User: The target is a NifU N-terminal domain-containing protein of the NIF FeS cluster assembly system, from Chloroflexota: MAEVKKVGSDFDRLAAELQREIDEQERALYSDKVIEESHNPSNLGRMIEPDVRGMVRGWCGDTMEMYLRLDGEKIQEITFMTDGCGPTVACGSTLTKIVQGMLLEKAGEIAPEELIAALDGLPAEHVHCAELAVSALQNALFNWRARR

The starting design is a 73-residue minibinder: SPRFYPGVLRIAKNISEARFRQLMGVIRAEADNPEVREDKRARLIIFRDEYRKRGDERKARETQEVLEEVEAQ

Here is the predicted structure of the unmutated complex.
Amino acid sequence: MAEVKKVGSDFDRLAAELQREIDEQERALYSDKVIEESHNPSNLGRMIEPDVRGMVRGWCGDTMEMYLRLDGEKIQEITFMTDGCGPTVACGSTLTKIVQGMLLEKAGEIAPEELIAALDGLPAEHVHCAELAVSALQNALFNWRARR
Amino acid sequence: SPRFYPGVLRIAKNISEARFRQLMGVIRAEADNPEVREDKRARLIIFRDEYRKRGDERKARETQEVLEEVEAQ
Repeated sequence: MAEVKKVGSDFDRLAAELQREIDEQERALYSDKVIEESHNPSNLGRMIEPDVRGMVRGWCGDTMEMYLRLDGEKIQEITFMTDGCGPTVACGSTLTKIVQGMLLEKAGEIAPEELIAALDGLPAEHVHCAELAVSALQNALFNWRARR
Repeated sequence: SPRFYPGVLRIAKNISEARFRQLMGVIRAEADNPEVREDKRARLIIFRDEYRKRGDERKARETQEVLEEVEAQ
């Protein structure tokens, strides 16, 4: 194939420019913790044969799924998946780290405000990302109760 | 970039109106061959599905129109 033939190159240039603009917007709006957690999330992934699963869809259309492996009533392993934005990924990453090893009942009591504080804040328009993560975990607790 | 274009989804979620129009114009203007057409199609589907998910009917409709143009080639 001819090398610098323009196939895809104009899109790739514009896409790179747009990514840099988004990076600048993130740096202006988000804490260092949100940026780090969104770019290098912990516990992102599906779990094969989880003991319990939670799933919610937010009003924005984004979903969050939580997958739990339990040791008795304690969370032995937890992972999440989402099609949400960076703050949503950061919320999933941070919440799952917080609740690792907790009793599931206690993990279900974590308020969105506690998650936001752990992230050093979120802009008002992204508070719903913390609500979504907490709701997904609460849905897992609801499903676990329904099965016992 | 990864096969499911995670960078493209990030753009779709954050793009301004002016940049969206610019990007659709770039896709329309790209040279056409089977490999480019498949890449165009994959990217357009990501944009369309995101806008449908968000209820952005105007961007979803415009993206679908561009997708139909690409598929007709």

Where does it sit?

Advisor: Its three helices meet a target helix bearing hydrophobic Phe11, Leu14, Leu18 and Ile22 among acidic residues. Binder Lys13 and Lys53 reach a second target patch, around Asp62 and Asp83. All structures and effects described here are computed predictions, not measurements.

User: Each round is compared with the baseline, the best design so far. Does E30Y sacrifice binding strength?

Advisor: Yes, predicted strength falls sharply. Binder Glu30, in helix 2, only grazes target Gly8 and Phe11, yet with tyrosine the binder cannot be placed reliably. The ring may be too bulky here.

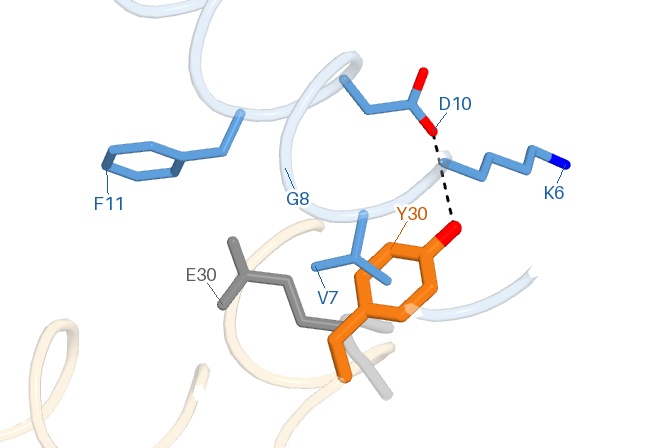
E30Y beside target Gly8, Asp10 and Phe11, with the old side chain gray, the new one orange and target residues blue. In every panel, a dashed line is a polar contact in that particular model; only those that persist from model to model count as bonds in the text.

User: Is the G7L, I27V, K53N variant an upgrade or a downgrade?

Advisor: A predicted downgrade. Binder Leu7 keeps the backbone hydrogen bond to target Gln19, and Val27 still meets target Phe11. In helix 3, however, Lys53 forms salt bridges with target Asp62 and Asp83, whereas the shorter, neutral asparagine hardly reaches Asp83. Lost charge pairing is a plausible cause, though it is not tested alone.

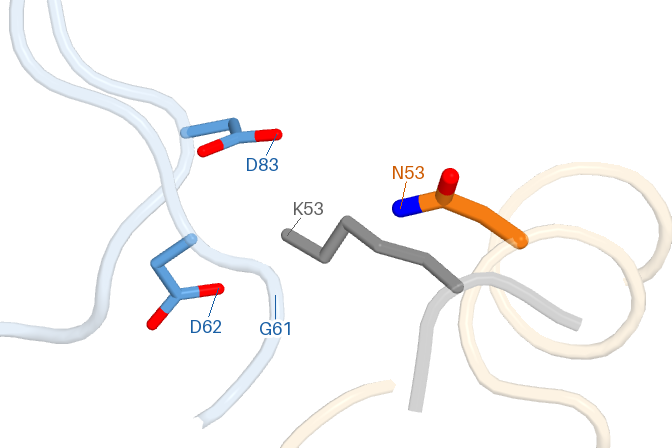
K53N with target Gly61, Asp62 and Asp83.

User: Identify the impact of R3L, P6L and E35D together on binding strength.

Advisor: Predicted strength increases greatly, and this becomes the baseline. None of the replaced residues has a steady target contact. Now, in helix 1, Leu3 rests against target Pro41 and Leu44, and Leu6 against target Leu44 and Val89. Binder Pro2 and Tyr5 also gain contacts with target Met81, while Asp35, in a binder loop, stays unengaged. Covering this extra hydrophobic patch probably explains the gain, but no one substitution can be credited.

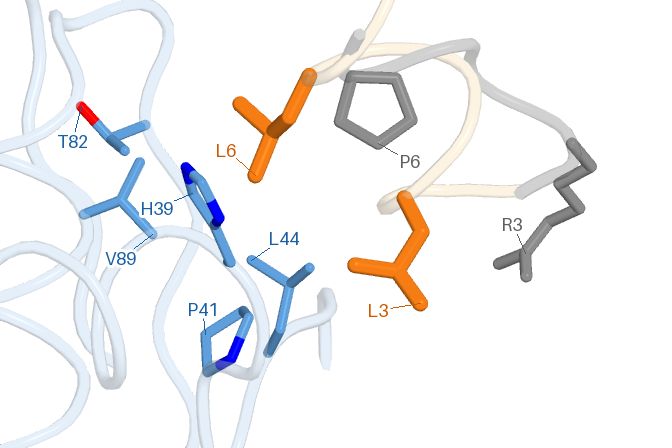
P6L and R3L near target Pro41, Leu44 and Val89, with the old binder laid onto the new pose.

User: Does L23E cost binding strength?

Advisor: Yes, the modelled cost is large. Binder Leu23, in helix 2, nestles against target Phe11 and Leu14. Glutamate leaves no dependable pose, probably because burying a charge among nonpolar side chains is unfavorable.

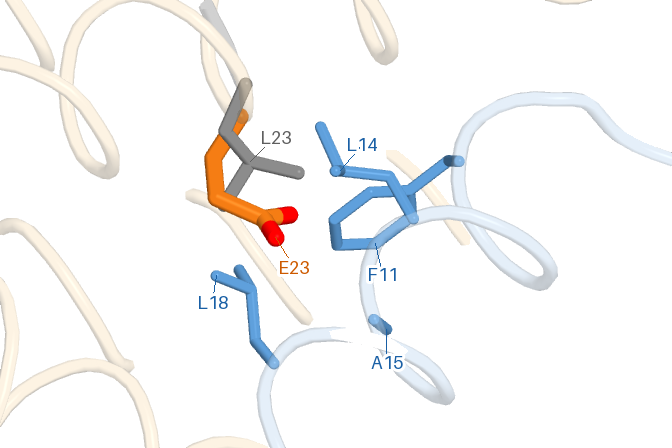
L23E laid onto the earlier pose, with target Phe11, Leu14 and Leu18.

User: Is Y5V an upgrade or a downgrade?

Advisor: Neither; a sideways move in the prediction. Binder Tyr5, in helix 1, lies against target Met81 and Asp83, and the smaller valine holds neither. Those contacts appear dispensable, though the baseline keeps tyrosine.

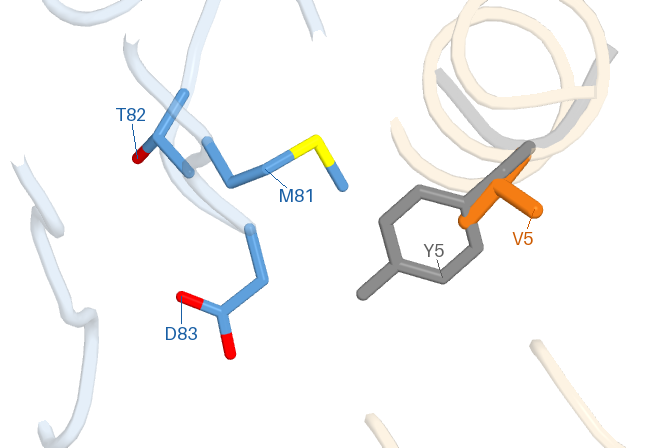
Y5V with target Met81, Thr82 and Asp83.

User: What do L6M, I15E and E50M do to binding strength?

Advisor: Computed strength decreases greatly. Binder Met6 meets target Thr82 instead of Leu44 and Val89. Glu15, in a binder loop, loses isoleucine's light touch on target Leu18. Met50, in helix 3, removes a negative charge near target Asp62 but only brushes target Asp83. Binder Leu3, Tyr5 and Lys13 each lose a contact too. Disturbed helix 1 packing may contribute, but the three effects cannot be separated.

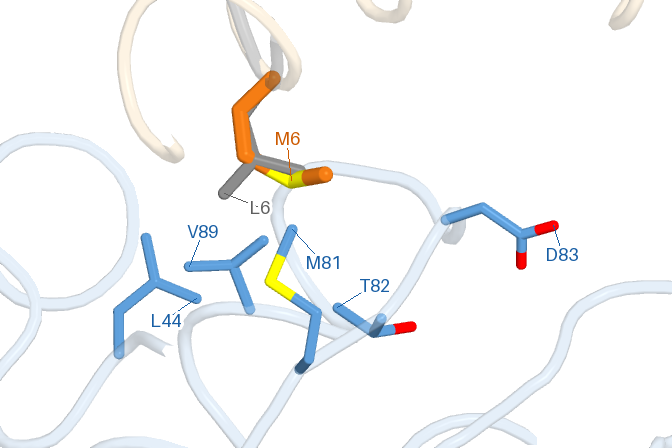
L6M with target Leu44, Thr82 and Val89.

User: Does I11N sacrifice binding strength?

Advisor: Yes, a large loss is predicted. Binder Ile11, in helix 1, fits against target Ala15, Leu18 and Gln19. With asparagine, the binder's placement becomes uncertain, suggesting that a polar amide cannot replace this hydrophobic packing.

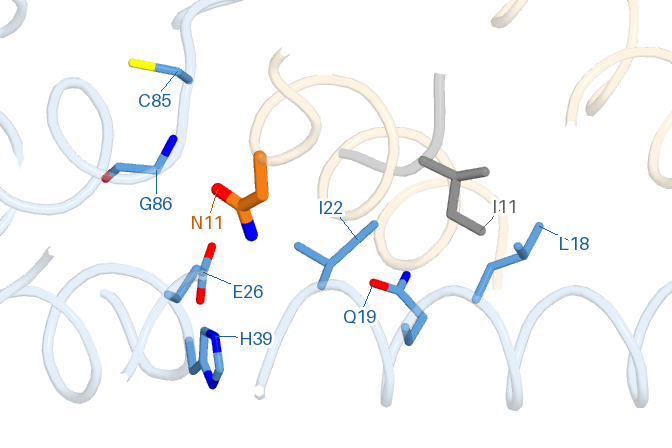
I11N laid onto the earlier pose, with target Leu18, Gln19 and Ile22.

User: Is G7M a step up or down?

Advisor: Neither; predicted binding is about the same, and Gly7 stays. This helix 1 glycine hydrogen-bonds to target Gln19 through its backbone. Methionine merely skims that residue, so the added side chain seems to find little to grip.

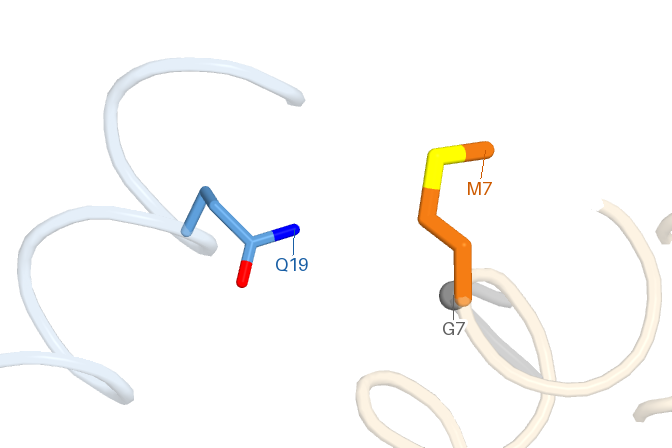
G7M beside target Gln19.

User: Identify the impact of R19M, E30Q and K53Y.

Advisor: Expected binding strength decreases steeply. In helix 2, Met19 contacts target Leu14 and Leu18 but forfeits arginine's salt bridges to target Glu17 and Glu21. Binder Glu30, which in this baseline hydrogen-bonds to the target backbone at Asp10 and Phe11, becomes a glutamine that bonds at Val7 instead. Binder Tyr53 engages target Gly61 without lysine's bridges to Asp62 and Asp83. Removing positive charge from two acidic patches is a likely contributor.

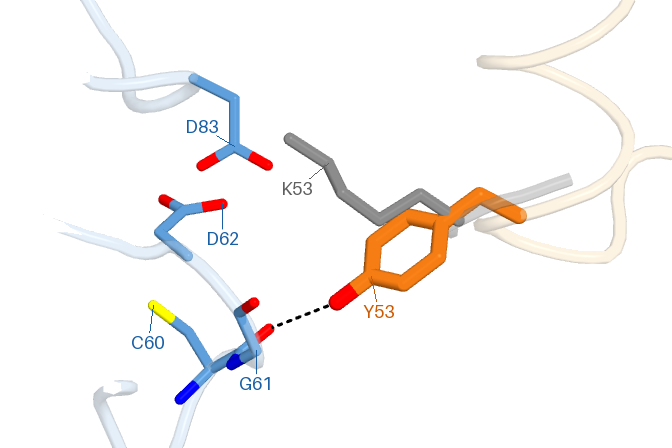
K53Y with target Gly61, Asp62 and Asp83.

User: Does combining L6G, E30S and R43K sacrifice strength?

Advisor: Yes, heavily, by prediction. Binder Gly6 has no side chain to offer target Leu44 and Val89, and nearby binder Pro2 and Tyr5 come away from target Met81. Binder Ser30 loses glutamate's hydrogen bonds. In helix 3, Lys43 keeps target Phe11 but not the salt bridge to target Asp12. Any of these losses could matter.

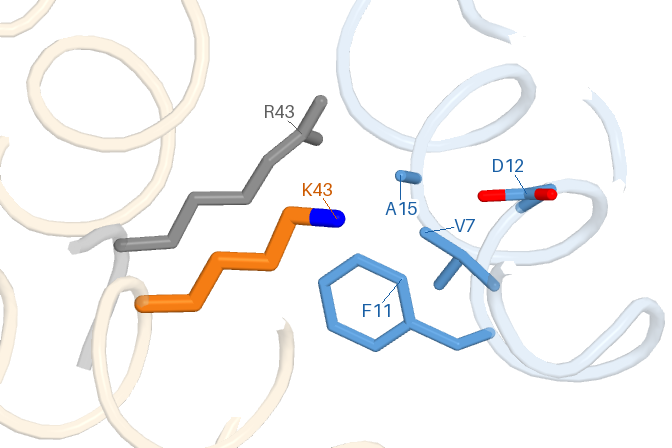
R43K with target Val7, Phe11, Asp12 and Ala15.

User: Is the I11T, R19K, Q22H variant an upgrade or a downgrade?

Advisor: A modelled downgrade. Binder Thr11 keeps target Leu18, trades Ala15 for Ile22 and hydrogen-bonds to Gln19. Binder Lys19 bridges to target Glu21 but no longer Glu17, while binder His22 meets target Leu14 as glutamine does. The more polar position 11 or the missing bridge could be responsible.

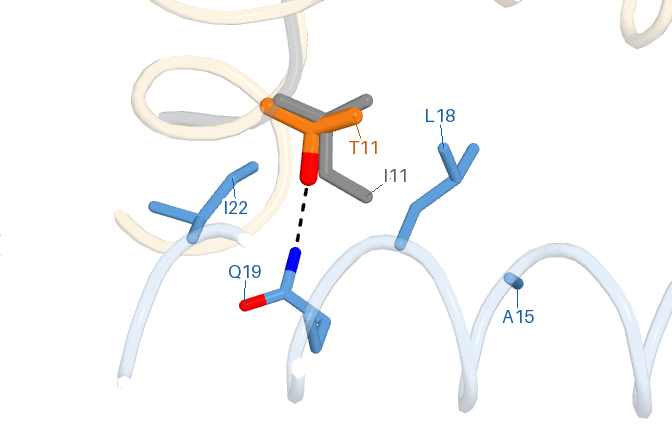
I11T with target Ala15, Leu18, Gln19 and Ile22.

User: How does L6I affect binding strength?

Advisor: Predicted strength is essentially unaffected, so Leu6 stays. Isoleucine retains target Leu44 and Val89 and adds Pro41, while binder Leu3 lets go of Leu44. Either branched hydrophobic side chain seems to suit this patch.

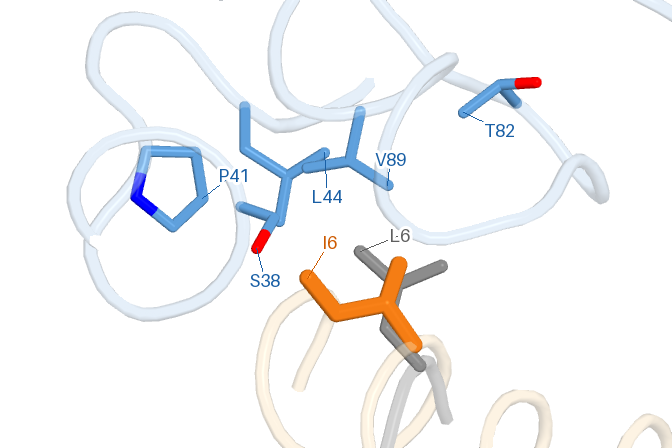
L6I with target Pro41, Leu44 and Val89.

User: Does R10Y give up binding strength?

Advisor: Yes, the computed loss is large. Binder Arg10, in helix 1, forms salt bridges with target Asp23 and Glu26 and hydrogen bonds with target Gln19 and His39. Tyrosine packs into the same area and hydrogen-bonds to Glu26, but supplies no charge, which this acidic spot probably needs. Binder Gly7 also loses its bond to Gln19.

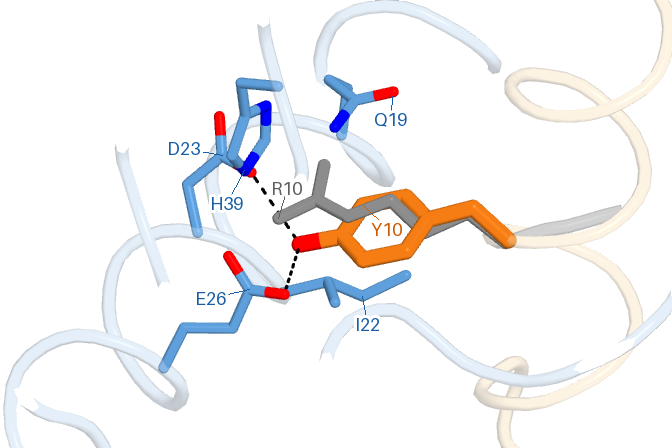
R10Y with target Gln19, Asp23, Glu26 and His39.

User: Is the L9R, K13P, E30R variant an upgrade or a downgrade?

Advisor: A severe predicted downgrade, with no trustworthy arrangement of the complex. In the baseline, binder Leu9 leans on target Asp83, Lys13 bridges to target Asp62, and Glu30 bonds to the target backbone. Proline could distort helix 1 as well as remove the bridge, while the arginines replace a nonpolar side chain and a hydrogen bond acceptor. Their separate effects are unknown.

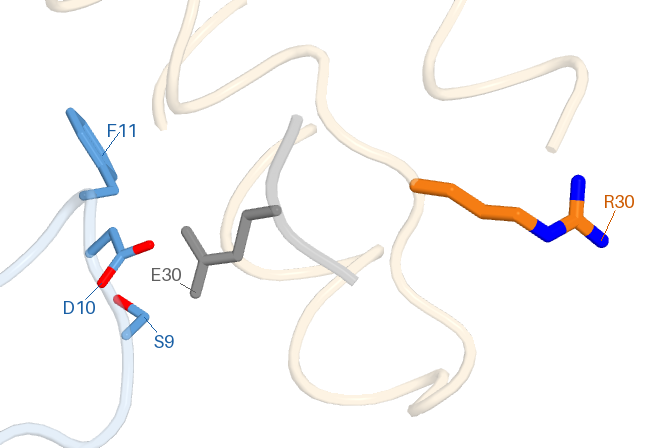
E30R laid onto the earlier pose, with target Ser9, Asp10 and Phe11.

User: Identify the impact of R43K alone.

Advisor: Modelled strength is about unchanged, and the baseline keeps arginine. Here lysine preserves both the packing against target Phe11 and the bridge to Asp12. The earlier loss with L6G and E30S therefore probably depends on one or both of those substitutions.

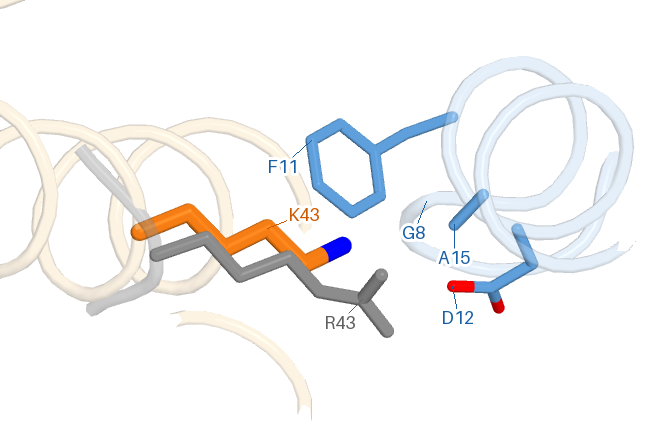
R43K with target Gly8, Phe11, Asp12 and Ala15.

User: Does K40Q sacrifice binding strength?

Advisor: No, predicted strength improves, and K40Q joins the baseline. Binder Lys40, in helix 3, has no lasting target contact, whereas glutamine settles against target Phe11. A neutral side chain may sit more comfortably by that ring. Elsewhere, binder Leu23 gains target Leu18, and binder Lys53 loses its packing against target Asp83.

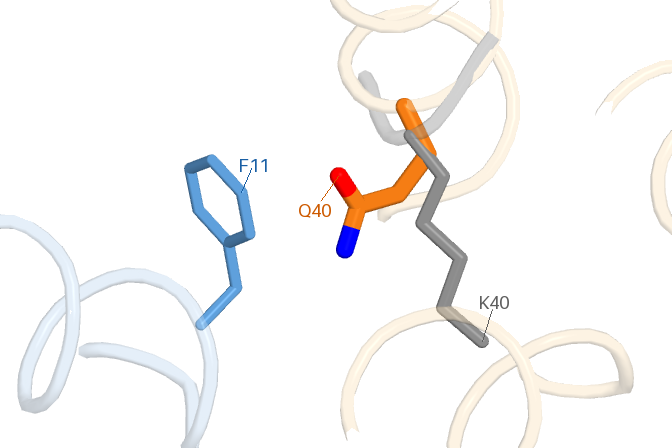
K40Q beside target Phe11.

User: Is L9F an upgrade or a downgrade?

Advisor: A large computed downgrade. Both side chains contact target Asp83, but with phenylalanine, binder Pro2, Leu3 and Tyr5 lose target Gly45, Leu44 and Met81 respectively, although binder Ile11 gains target Leu18. The ring may displace the start of helix 1. Similar losses are tolerated in other rounds, so the contacts do not fully explain the drop.

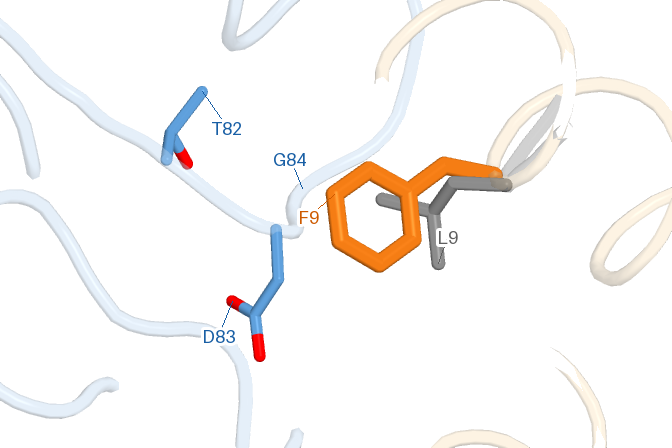
L9F with target Thr82, Asp83 and Gly84.

User: What is the impact of R43W on binding strength?

Advisor: Predicted strength increases, and the substitution is kept. Tryptophan gives up the bridge to target Asp12 but covers target Ala15 as well as Phe11. Binder Arg10, Ile11 and Val26 gain packing, while the hydrogen bonds from binder Gly7 and Arg10 to target Gln19 disappear. Broader nonpolar contact seems to outweigh the lost polar bonds.

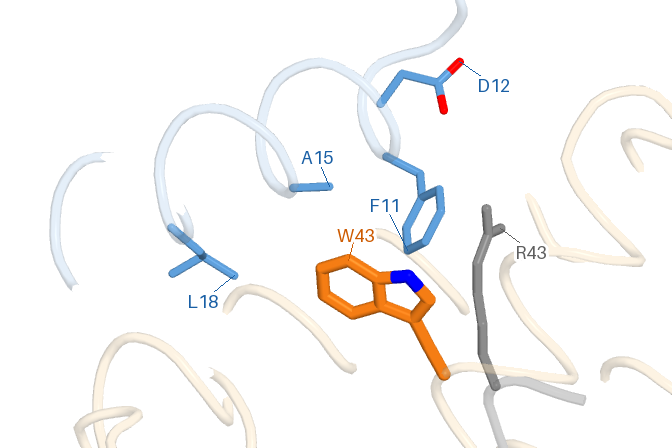
R43W with target Phe11, Asp12, Ala15 and Leu18.

User: Which design is best overall?

Advisor: The one carrying R3L, P6L, E35D, K40Q and R43W, which has a confidently modelled interface and far better predicted binding than the start: SPLFYLGVLRIAKNISEARFRQLMGVIRAEADNPDVREDQRAWLIIFRDEYRKRGDERKARETQEVLEEVEAQ

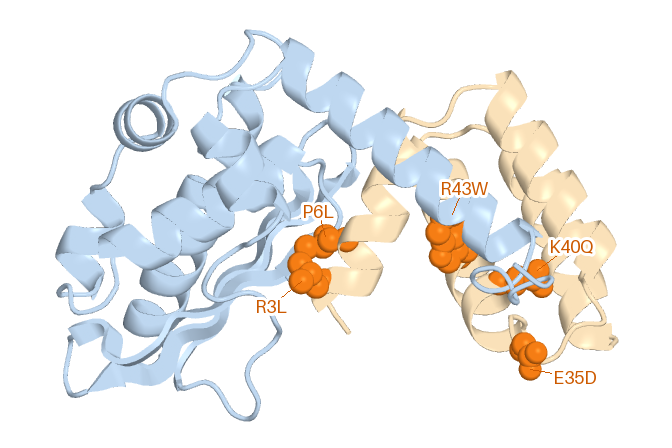
The final complex, with the target pale blue, the binder pale orange and side chains that differ from the start as orange spheres.

User: What does this target want from a binder?

Advisor: The predictions favor covering two hydrophobic areas. Along the target helix bearing Phe11, Leu14 and Leu18, they favor nonpolar binder Ile11 and Leu23, joined by neutral Gln40 and aromatic Trp43. At target Pro41, Leu44 and Val89, they favor binder Leu3 together with leucine or isoleucine at position 6.

Around these areas, they favor positive binder residues facing target acids: Arg10 near Glu26 and, judging only from combined substitutions, Arg19 near Glu17 and Glu21, and Lys13 and Lys53 near Asp62 and Asp83. Binder Glu30 seems worth keeping for its bonds to the target backbone, while positions 5 and 7 show some freedom.

They disfavor polar or charged replacements at binder positions 11 and 23, aromatic rings at 9 and 30, and removing the positive charges that face those acidic patches.